Mutating a nanobody against the flagellar protein FlbD

The target is the flagellar protein FlbD from Actinomycetota.

Target sequence: MIIVHRLKGEQFFLNADLVESVESTPDTVVTLVDGRRMVVSDTPQEIAQRVVEFRAAILVSASQLRDEHGGSVVSLRPDDGFAP

Starting nanobody: QVQLVESGGGLVQAGGSLRLSCAASGRTISTYGVGWFRQAQGKEREFVATINSSGSSTYYTNSVKGRFTISRDDATNTVYLQMNSLKPEDTAIYYCAAGEDTDMGLIVNAPGYDYWGQGTQVTVSS

Backbone model:
């Protein structure tokens, strides 16, 4: 879930996995996988950044669980600690 | 179960005004978002304006911003589209549509609307 804003600035949560596309023409229009299109006040860049941040947080949590169960560090590249 | 009937269309000269009405029957539309769409000859139906169930939020396509105003009167179960400064490009069949208002962002395309009127013709002469 990511935070987005209605045109009046009120927050709501959007399931990022249901988003097909985000475009600006010039208002931001989010196309959902079921074909609905909705207008939000966030920019496409802001939405993209929140998706990145959400997925990064998942990878950090997964890495922490693996470290707790795995114990020692074995030859992994630093970026492998963020793999799902 | 909601029936929608548009009225108020007609022929008007460029620069003129019309007010379209969308009268609902069968059930109150107080819990529905209502949108106006239009279809010019040879073109796809396009979004014009929408208003949420409370009337607190509206959104318009860019070509009508500042000229058209959507409003609702739940006491009469009717939604209006006031069209000012009309242009020949506004010539189309105008449809009203109602869909369940889920308190998400305002929906700007047809799949979000379950009930549709039969349309009213608006013709703007130059």
């Amino acid at each position: 879930m990511i935070i987005v804003h209605r045109l009046k600035g009120e927050q709501f949560f959007l399931n990022a996995d249901l988003v097909e596309s985000v475009e600006s023409t010039p208002d931001t229009v989010v196309t959902l996988v079921d074909g609905r299109r909705m207008v939000v006040s966030d920019t496409p860049q802001e939405i993209a950044q929140r998706v990145v941040e959400f997925r990064a947080a998942i990878l950090v949590s997964a890495s922490q669980l693996r470290d707790e169960h795995g114990g020692s560090v074995v030859s992994l590249r630093p970026d492998d600690g963020f793999a799902p | 179960q909601v029936q929608l009937v548009e009225s108020g269309g007609g022929l008007v000269q460029a620069g003129g005004s019309l007010r379209l009405s969308c009268a609902a029957s069968g059930r109150t539309i107080s819990t529905y978002g209502v949108g106006w769409f239009r279809q010019a000859q040879g073109k796809e139906r396009e979004f014009v304006a929408t208003i949420n169930s409370s009337g607190s939020s509206t959104y318009y396509t860019n070509s009508v911003k500042g000229r058209f105003t959507i409003s609702r009167d739940d006491a009469t179960n009717t939604v209006y589209l006031q069209m000012n400064s009309l242009k020949p490009e506004d010539t189309a069949i105008y449809y009203c549509a109602a869909g369940e208002d889920t308190d998400m962002g305002l929906i700007v395309n047809a799949p979000g609307y379950d009930y549709w009127g039969q349309g009213t013709q608006v013709t703007v002469s130059s």

All structures and binding outcomes described here come from computation, and none has been measured.

The first design makes G112Q in the nanobody's CDR3 (numbering runs sequentially along each chain). The starting nanobody has no reliable placement on FlbD, so its contacts are unknown. The mutation is predicted to be deleterious, and the placement stays too uncertain to explain why.

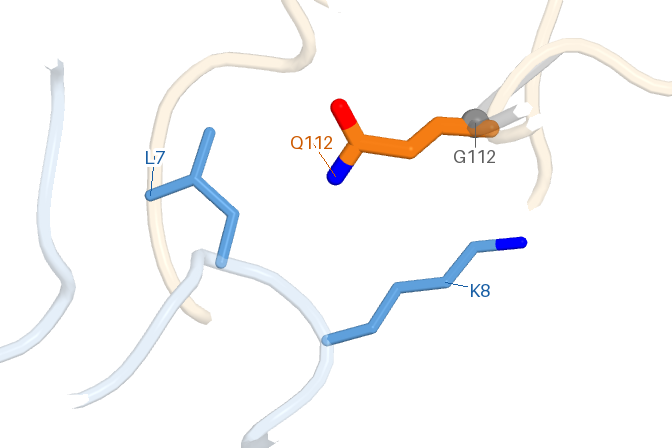
G112Q near target Leu7 and Lys8, with the old binder overlaid on the new pose, the old side chain gray, the new one orange and target residues blue. Dashes in these pictures mark polar contacts in a single prediction; a bond that most other predictions lack is treated as absent in the text.

G112A gives the same glycine just a methyl group. Predicted binding is weaker than for the start, again without a settled pose. Perhaps the loop needs glycine's flexibility here.

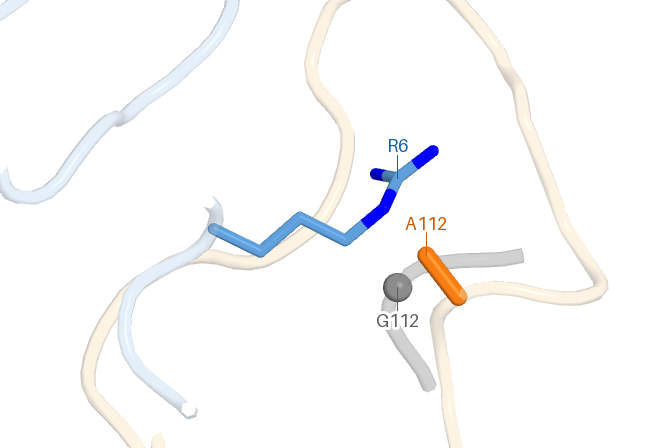
G112A near target Arg6, with the old binder overlaid on the new pose.

Y59K exchanges a CDR2 tyrosine for a positively charged lysine. This is predicted to be deleterious, and there are no dependable contacts to interpret.

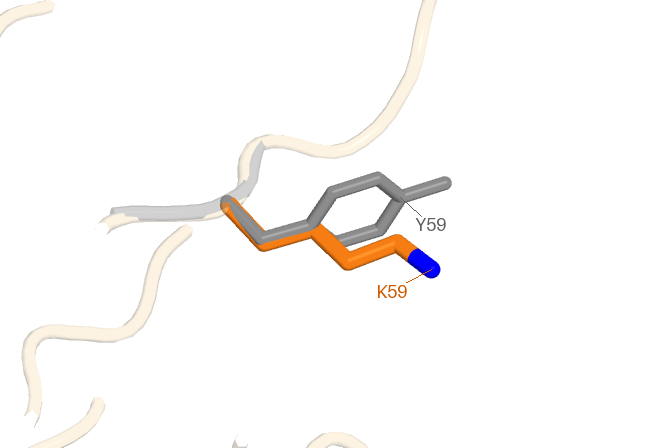
Y59K, with the old binder overlaid on the new pose and no target residue near enough to draw.

D103Y and G112R put two large side chains into CDR3. Predicted binding weakens, so the start remains the running best. The pose is still unresolved, and neither mutation can be singled out.

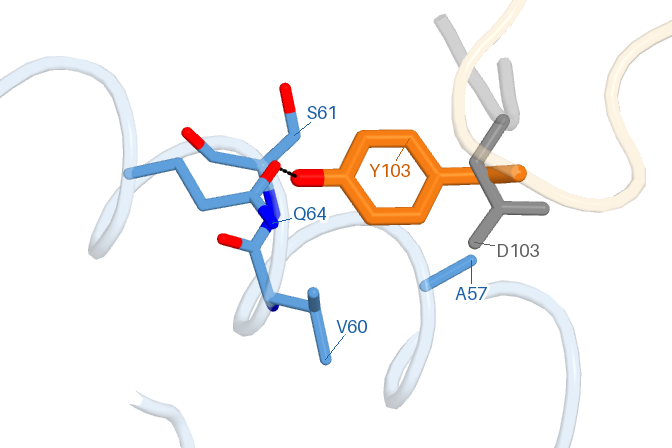
D103Y near target Ala57, Val60, Ser61 and Gln64, with the old binder overlaid on the new pose.

D103G removes the side chain of the nanobody's Asp103. It is predicted to be beneficial, and this design becomes the running best. A defined pose emerges, with the backbone of Gly103 hydrogen-bonded to target Arg6. Added flexibility may let CDR3 settle against FlbD.

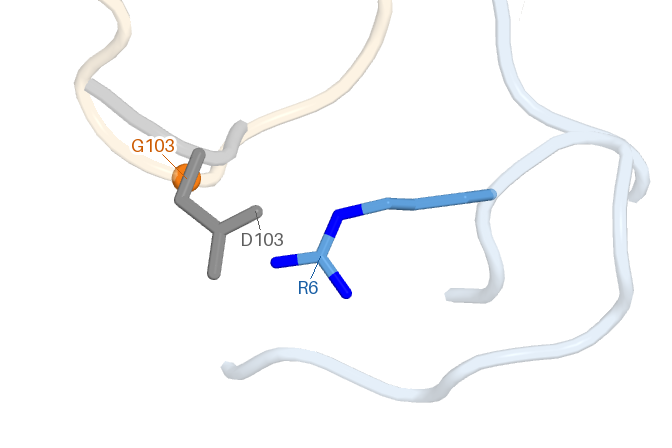
D103G beside target Arg6.

On this background come G105D and L106V. In CDR3, Gly105 grazes target Phe12, Met38 and Val39, while Leu106 shares a backbone-to-backbone hydrogen bond with that valine. Predicted binding is much weaker, and the pose becomes uncertain. Placing a charge against nonpolar residues may be costly, though the new valine could also contribute.

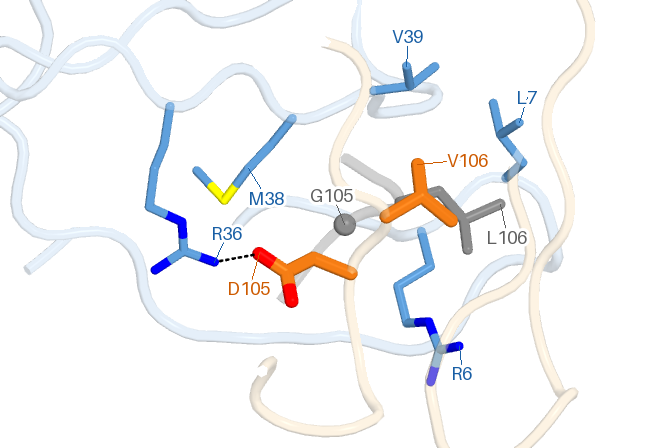
G105D and L106V with target Arg6, Leu7, Arg36, Met38 and Val39.

L106K changes only the leucine whose backbone pairs with target Val39. It is predicted to be strongly deleterious, leaving no reliable pose. Lysine could form the same backbone bond, so that contact does not explain the loss; leucine may help shape the loop.

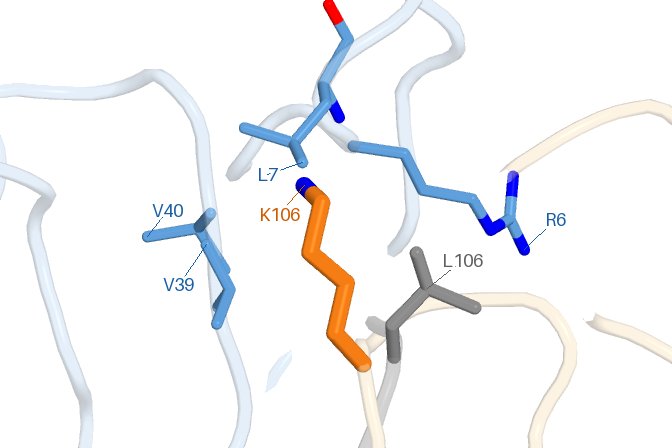
L106K overlaid on the earlier pose, with target Arg6, Leu7, Val39 and Val40.

The next design combines S56N, at a CDR2 serine that brushes target Lys8, with G105D, beside target Phe12, Met38 and Val39. Predicted binding falls sharply, and the placement is lost. Both designs containing Asp105 so far fare badly, which casts suspicion on it without isolating it.

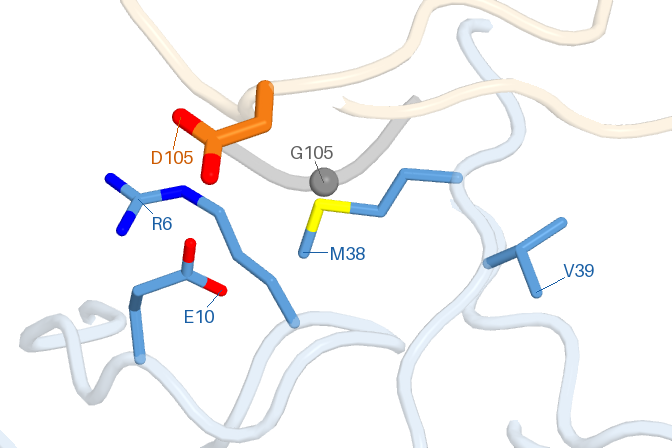
G105D overlaid on the earlier pose, with target Arg6, Glu10, Met38 and Val39.

G105V offers a nonpolar side chain to the same lightly contacted patch. The mutation is predicted to be deleterious, with no dependable pose. Hydrophobicity alone seems insufficient, and valine's branched shape or backbone preference may not suit the loop.

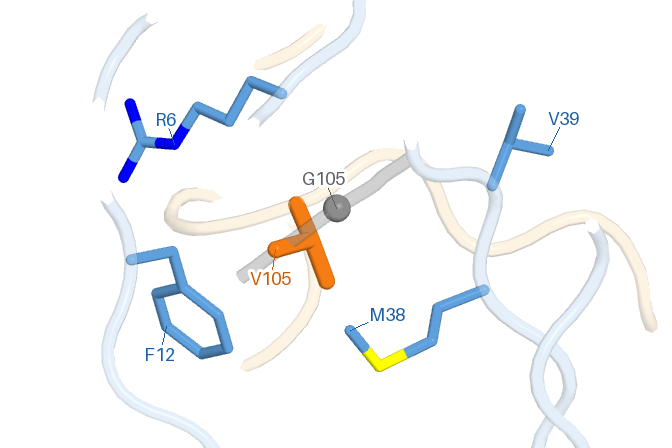
G105V with target Arg6, Phe12, Met38 and Val39.

G112E replaces a glycine that now lies in faint contact with target Arg36. Predicted binding is much weaker, and the pose is unresolved despite the opposite charges. Since glutamine and alanine also lose on the starting background, the position probably needs glycine's small size or backbone freedom.

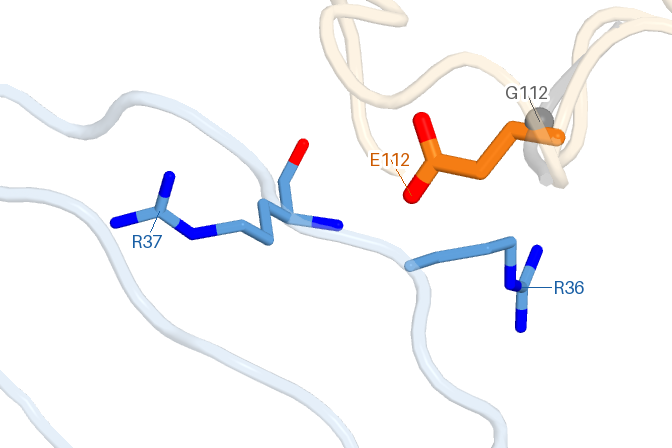
G112E overlaid on the earlier pose, with target Arg36 and Arg37.

G105L and V108D change the glycine by the nonpolar patch and a CDR3 valine that rests against target Arg37 and Val39, pairing backbones with the arginine. Together they are predicted to be strongly deleterious. No clear pose remains. Aspartate is a poor strand former and would give up valine's nonpolar packing, but the leucine may share the blame.

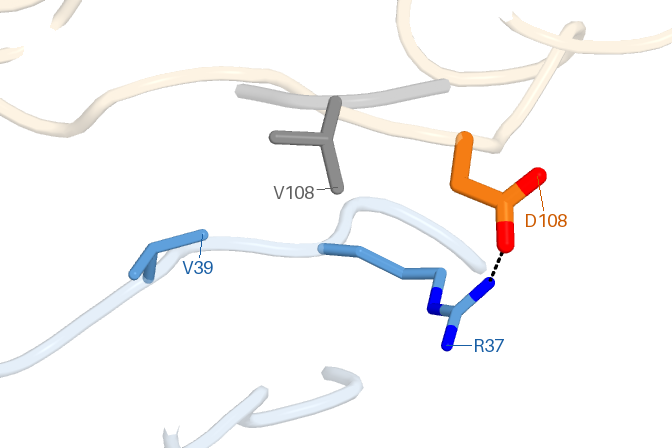
V108D with target Arg37 and Val39.

L106I and I107V alter the leucine paired with target Val39 and the isoleucine lying against target Met38. Predicted binding is weaker, and the placement turns uncertain. Both substitutions preserve nonpolar character, suggesting that side-chain shape matters at one or both positions.

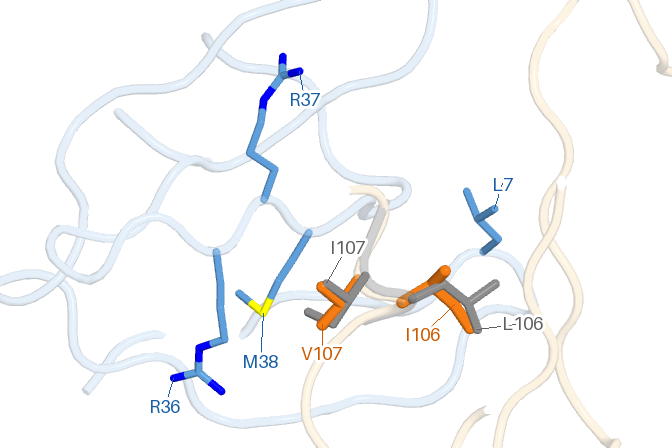
L106I and I107V with target Leu7, Arg36, Arg37 and Met38.

G105P puts a ring in place of the glycine that skims target Phe12, Met38 and Val39. Predicted binding is much stronger, and the mutation joins D103G in the running best. Pro105 nestles against target Arg6, Phe12, Met38 and Val40. The nanobody's Ile107 gains contact with target Arg36 and Arg37, while its Met104 loses contact with target Met38. Proline probably fills the patch while fixing a suitable bend in the backbone, which valine would not do.

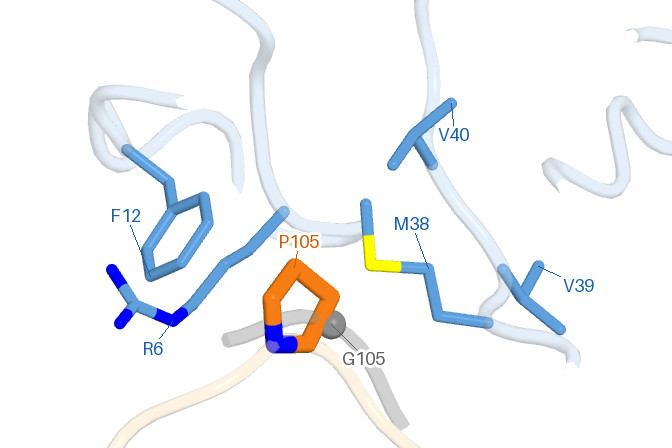
G105P with target Arg6, Phe12, Met38, Val39 and Val40.

S57E and N109S follow. In CDR2, Ser57 only brushes target Lys8; in CDR3, Asn109 lies against target Arg36 and Arg37 and hydrogen-bonds to the target backbone at Gly35 and Arg37. The pair is predicted to be beneficial and is carried forward. Glu57 contacts target Arg6 and Lys8, forming a salt bridge with the arginine, and Ser109 keeps the asparagine's contacts except the bond to target Gly35. The nanobody's Asn62 gains a hydrogen bond to the backbone of target Thr25, and its Met104 backbone gains one to target Arg6, while its Pro105 and Ile107 lose their arginine contacts. Charge pairing plausibly drives the gain, but neither mutation is tested alone.

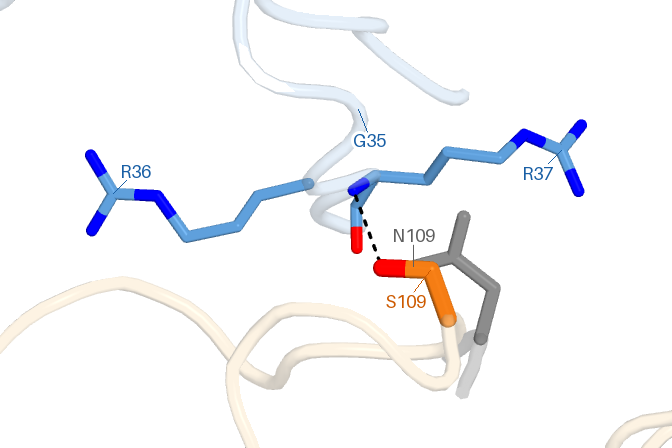
N109S with target Gly35, Arg36 and Arg37.

S109P replaces the new serine, which touches target Arg36 and Arg37 and bonds to the latter's backbone. The change is predicted to be strongly deleterious, with no settled pose. Proline cannot donate a hydrogen bond and may also distort the stretch running alongside the target strand.

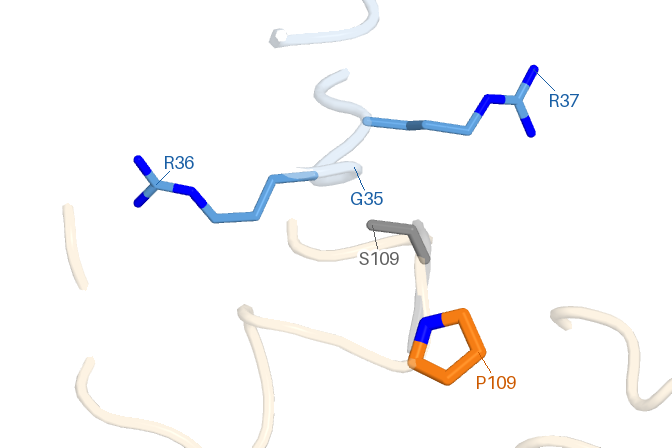
S109P overlaid on the earlier pose, with target Gly35, Arg36 and Arg37.

T58V and L106G change a CDR2 threonine that grazes target Leu7 and the leucine paired with target Val39. Predicted binding is far weaker, and the pose is no longer reliable. Glycine may loosen the paired backbone, consistent with a shaping role for leucine, although the effect of T58V is unknown.

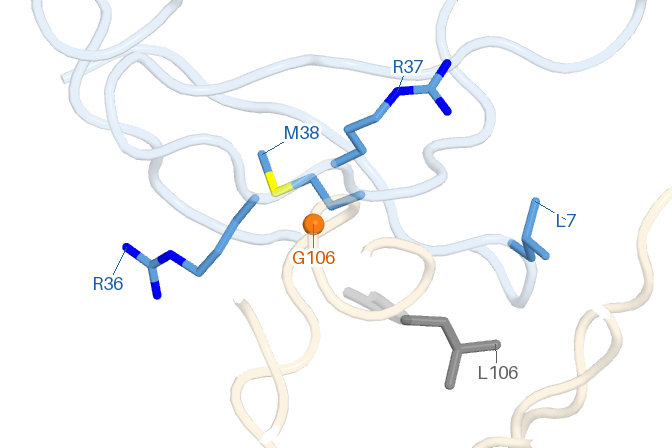
L106G overlaid on the earlier pose, with target Leu7, Arg36, Arg37 and Met38.

Next are S56D and G99I. The backbone of the nanobody's Ser56 now hydrogen-bonds to target Lys8, whereas Gly99 in CDR3 has no consistent target contact. Predicted binding is stronger, and both mutations enter the running best. Asp56 lies against target Lys8 and forms a salt bridge in place of that backbone bond. The nanobody's Glu57 gains hydrogen bonds to the target backbone at Leu7 and Lys8, and its Pro105 regains target Arg6. In exchange, its Tyr59 loses contact with target Leu7, and its Met104 with target Arg6 and Arg36. The salt bridge is a likely reason for the gain, but Ile99, still without a lasting contact, could act through the loop's shape.

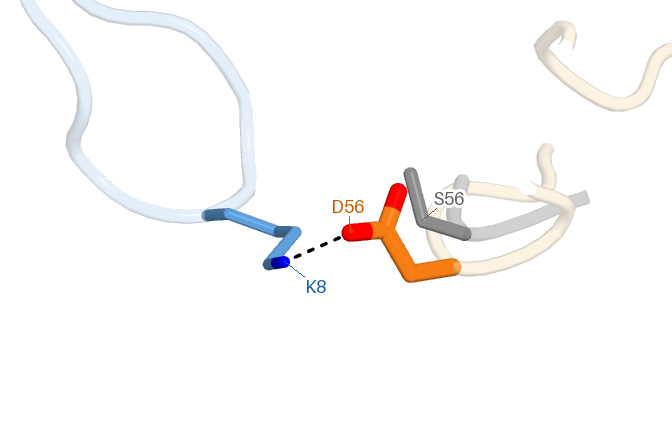
S56D beside target Lys8.

P105D and L106V replace the proline seated against target Arg6, Phe12, Met38 and Val40 and the leucine paired with target Val39. The combination is predicted to be strongly deleterious. Val106 keeps the backbone bond and adds packing against that valine, but Asp105 only skims target Arg6 and Phe12. The nanobody's Glu57 loses its packing and salt bridge with target Arg6 and its bond to target Leu7, although its Tyr59 regains that leucine. These contacts point to the loss of proline as the likelier cause.

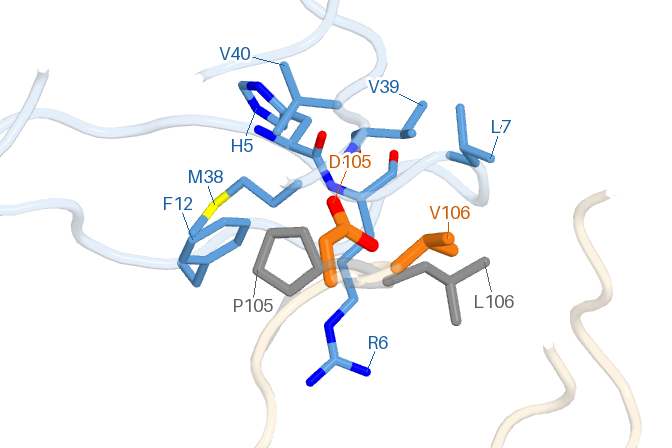
P105D and L106V with target His5, Arg6, Leu7, Phe12, Met38, Val39 and Val40.

The overall best design carries S56D, S57E, G99I, D103G, G105P and N109S. Its interface is modelled with confidence, and its predicted binding is much stronger than that of the start.

Its sequence: QVQLVESGGGLVQAGGSLRLSCAASGRTISTYGVGWFRQAQGKEREFVATINSSGDETYYTNSVKGRFTISRDDATNTVYLQMNSLKPEDTAIYYCAAIEDTGMPLIVSAPGYDYWGQGTQVTVSS

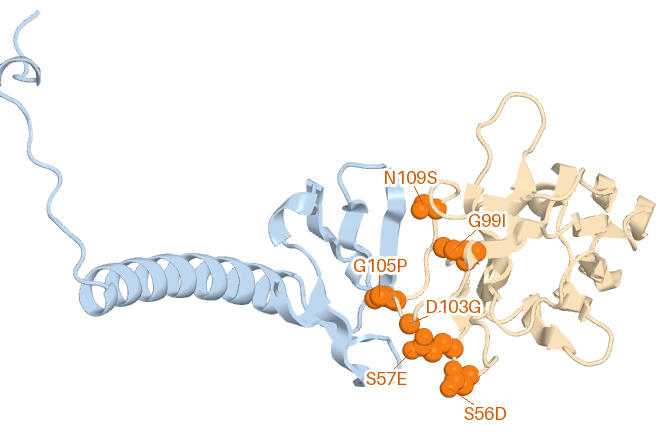
The whole final complex, with the target pale blue, the binder pale orange and side chains that differ from the start as orange spheres.

Against FlbD, the predictions favor a CDR3 that runs along the target strand, with nanobody Leu106 and Val108 pairing backbones with target Val39 and Arg37, and nanobody Ile107 resting on target Met38. They favor glycine at binder position 103 and especially proline at 105, which joins the binder's Met104 against target Phe12. Position 109 appears to suit a small hydrogen-bond donor, with the binder's Pro111 nearby on target Gly35 and Arg36.

In CDR2, the predictions favor acidic residues at 56 and 57 facing target Lys8 and Arg6, though each arrives with a second mutation. The binder's Tyr59, which hydrogen-bonds to target Asp27 and lies against target Val39, is worth keeping, and its framework Asn62 adds a bond to target Thr25. The predictions disfavor valine at binder position 105, lysine at 59 or 106, proline at 109 and every tested replacement of Gly112. Paired mutations also argue, less directly, against aspartate at 105 or 108 and against reshaping the nonpolar side chains at 106 and 107.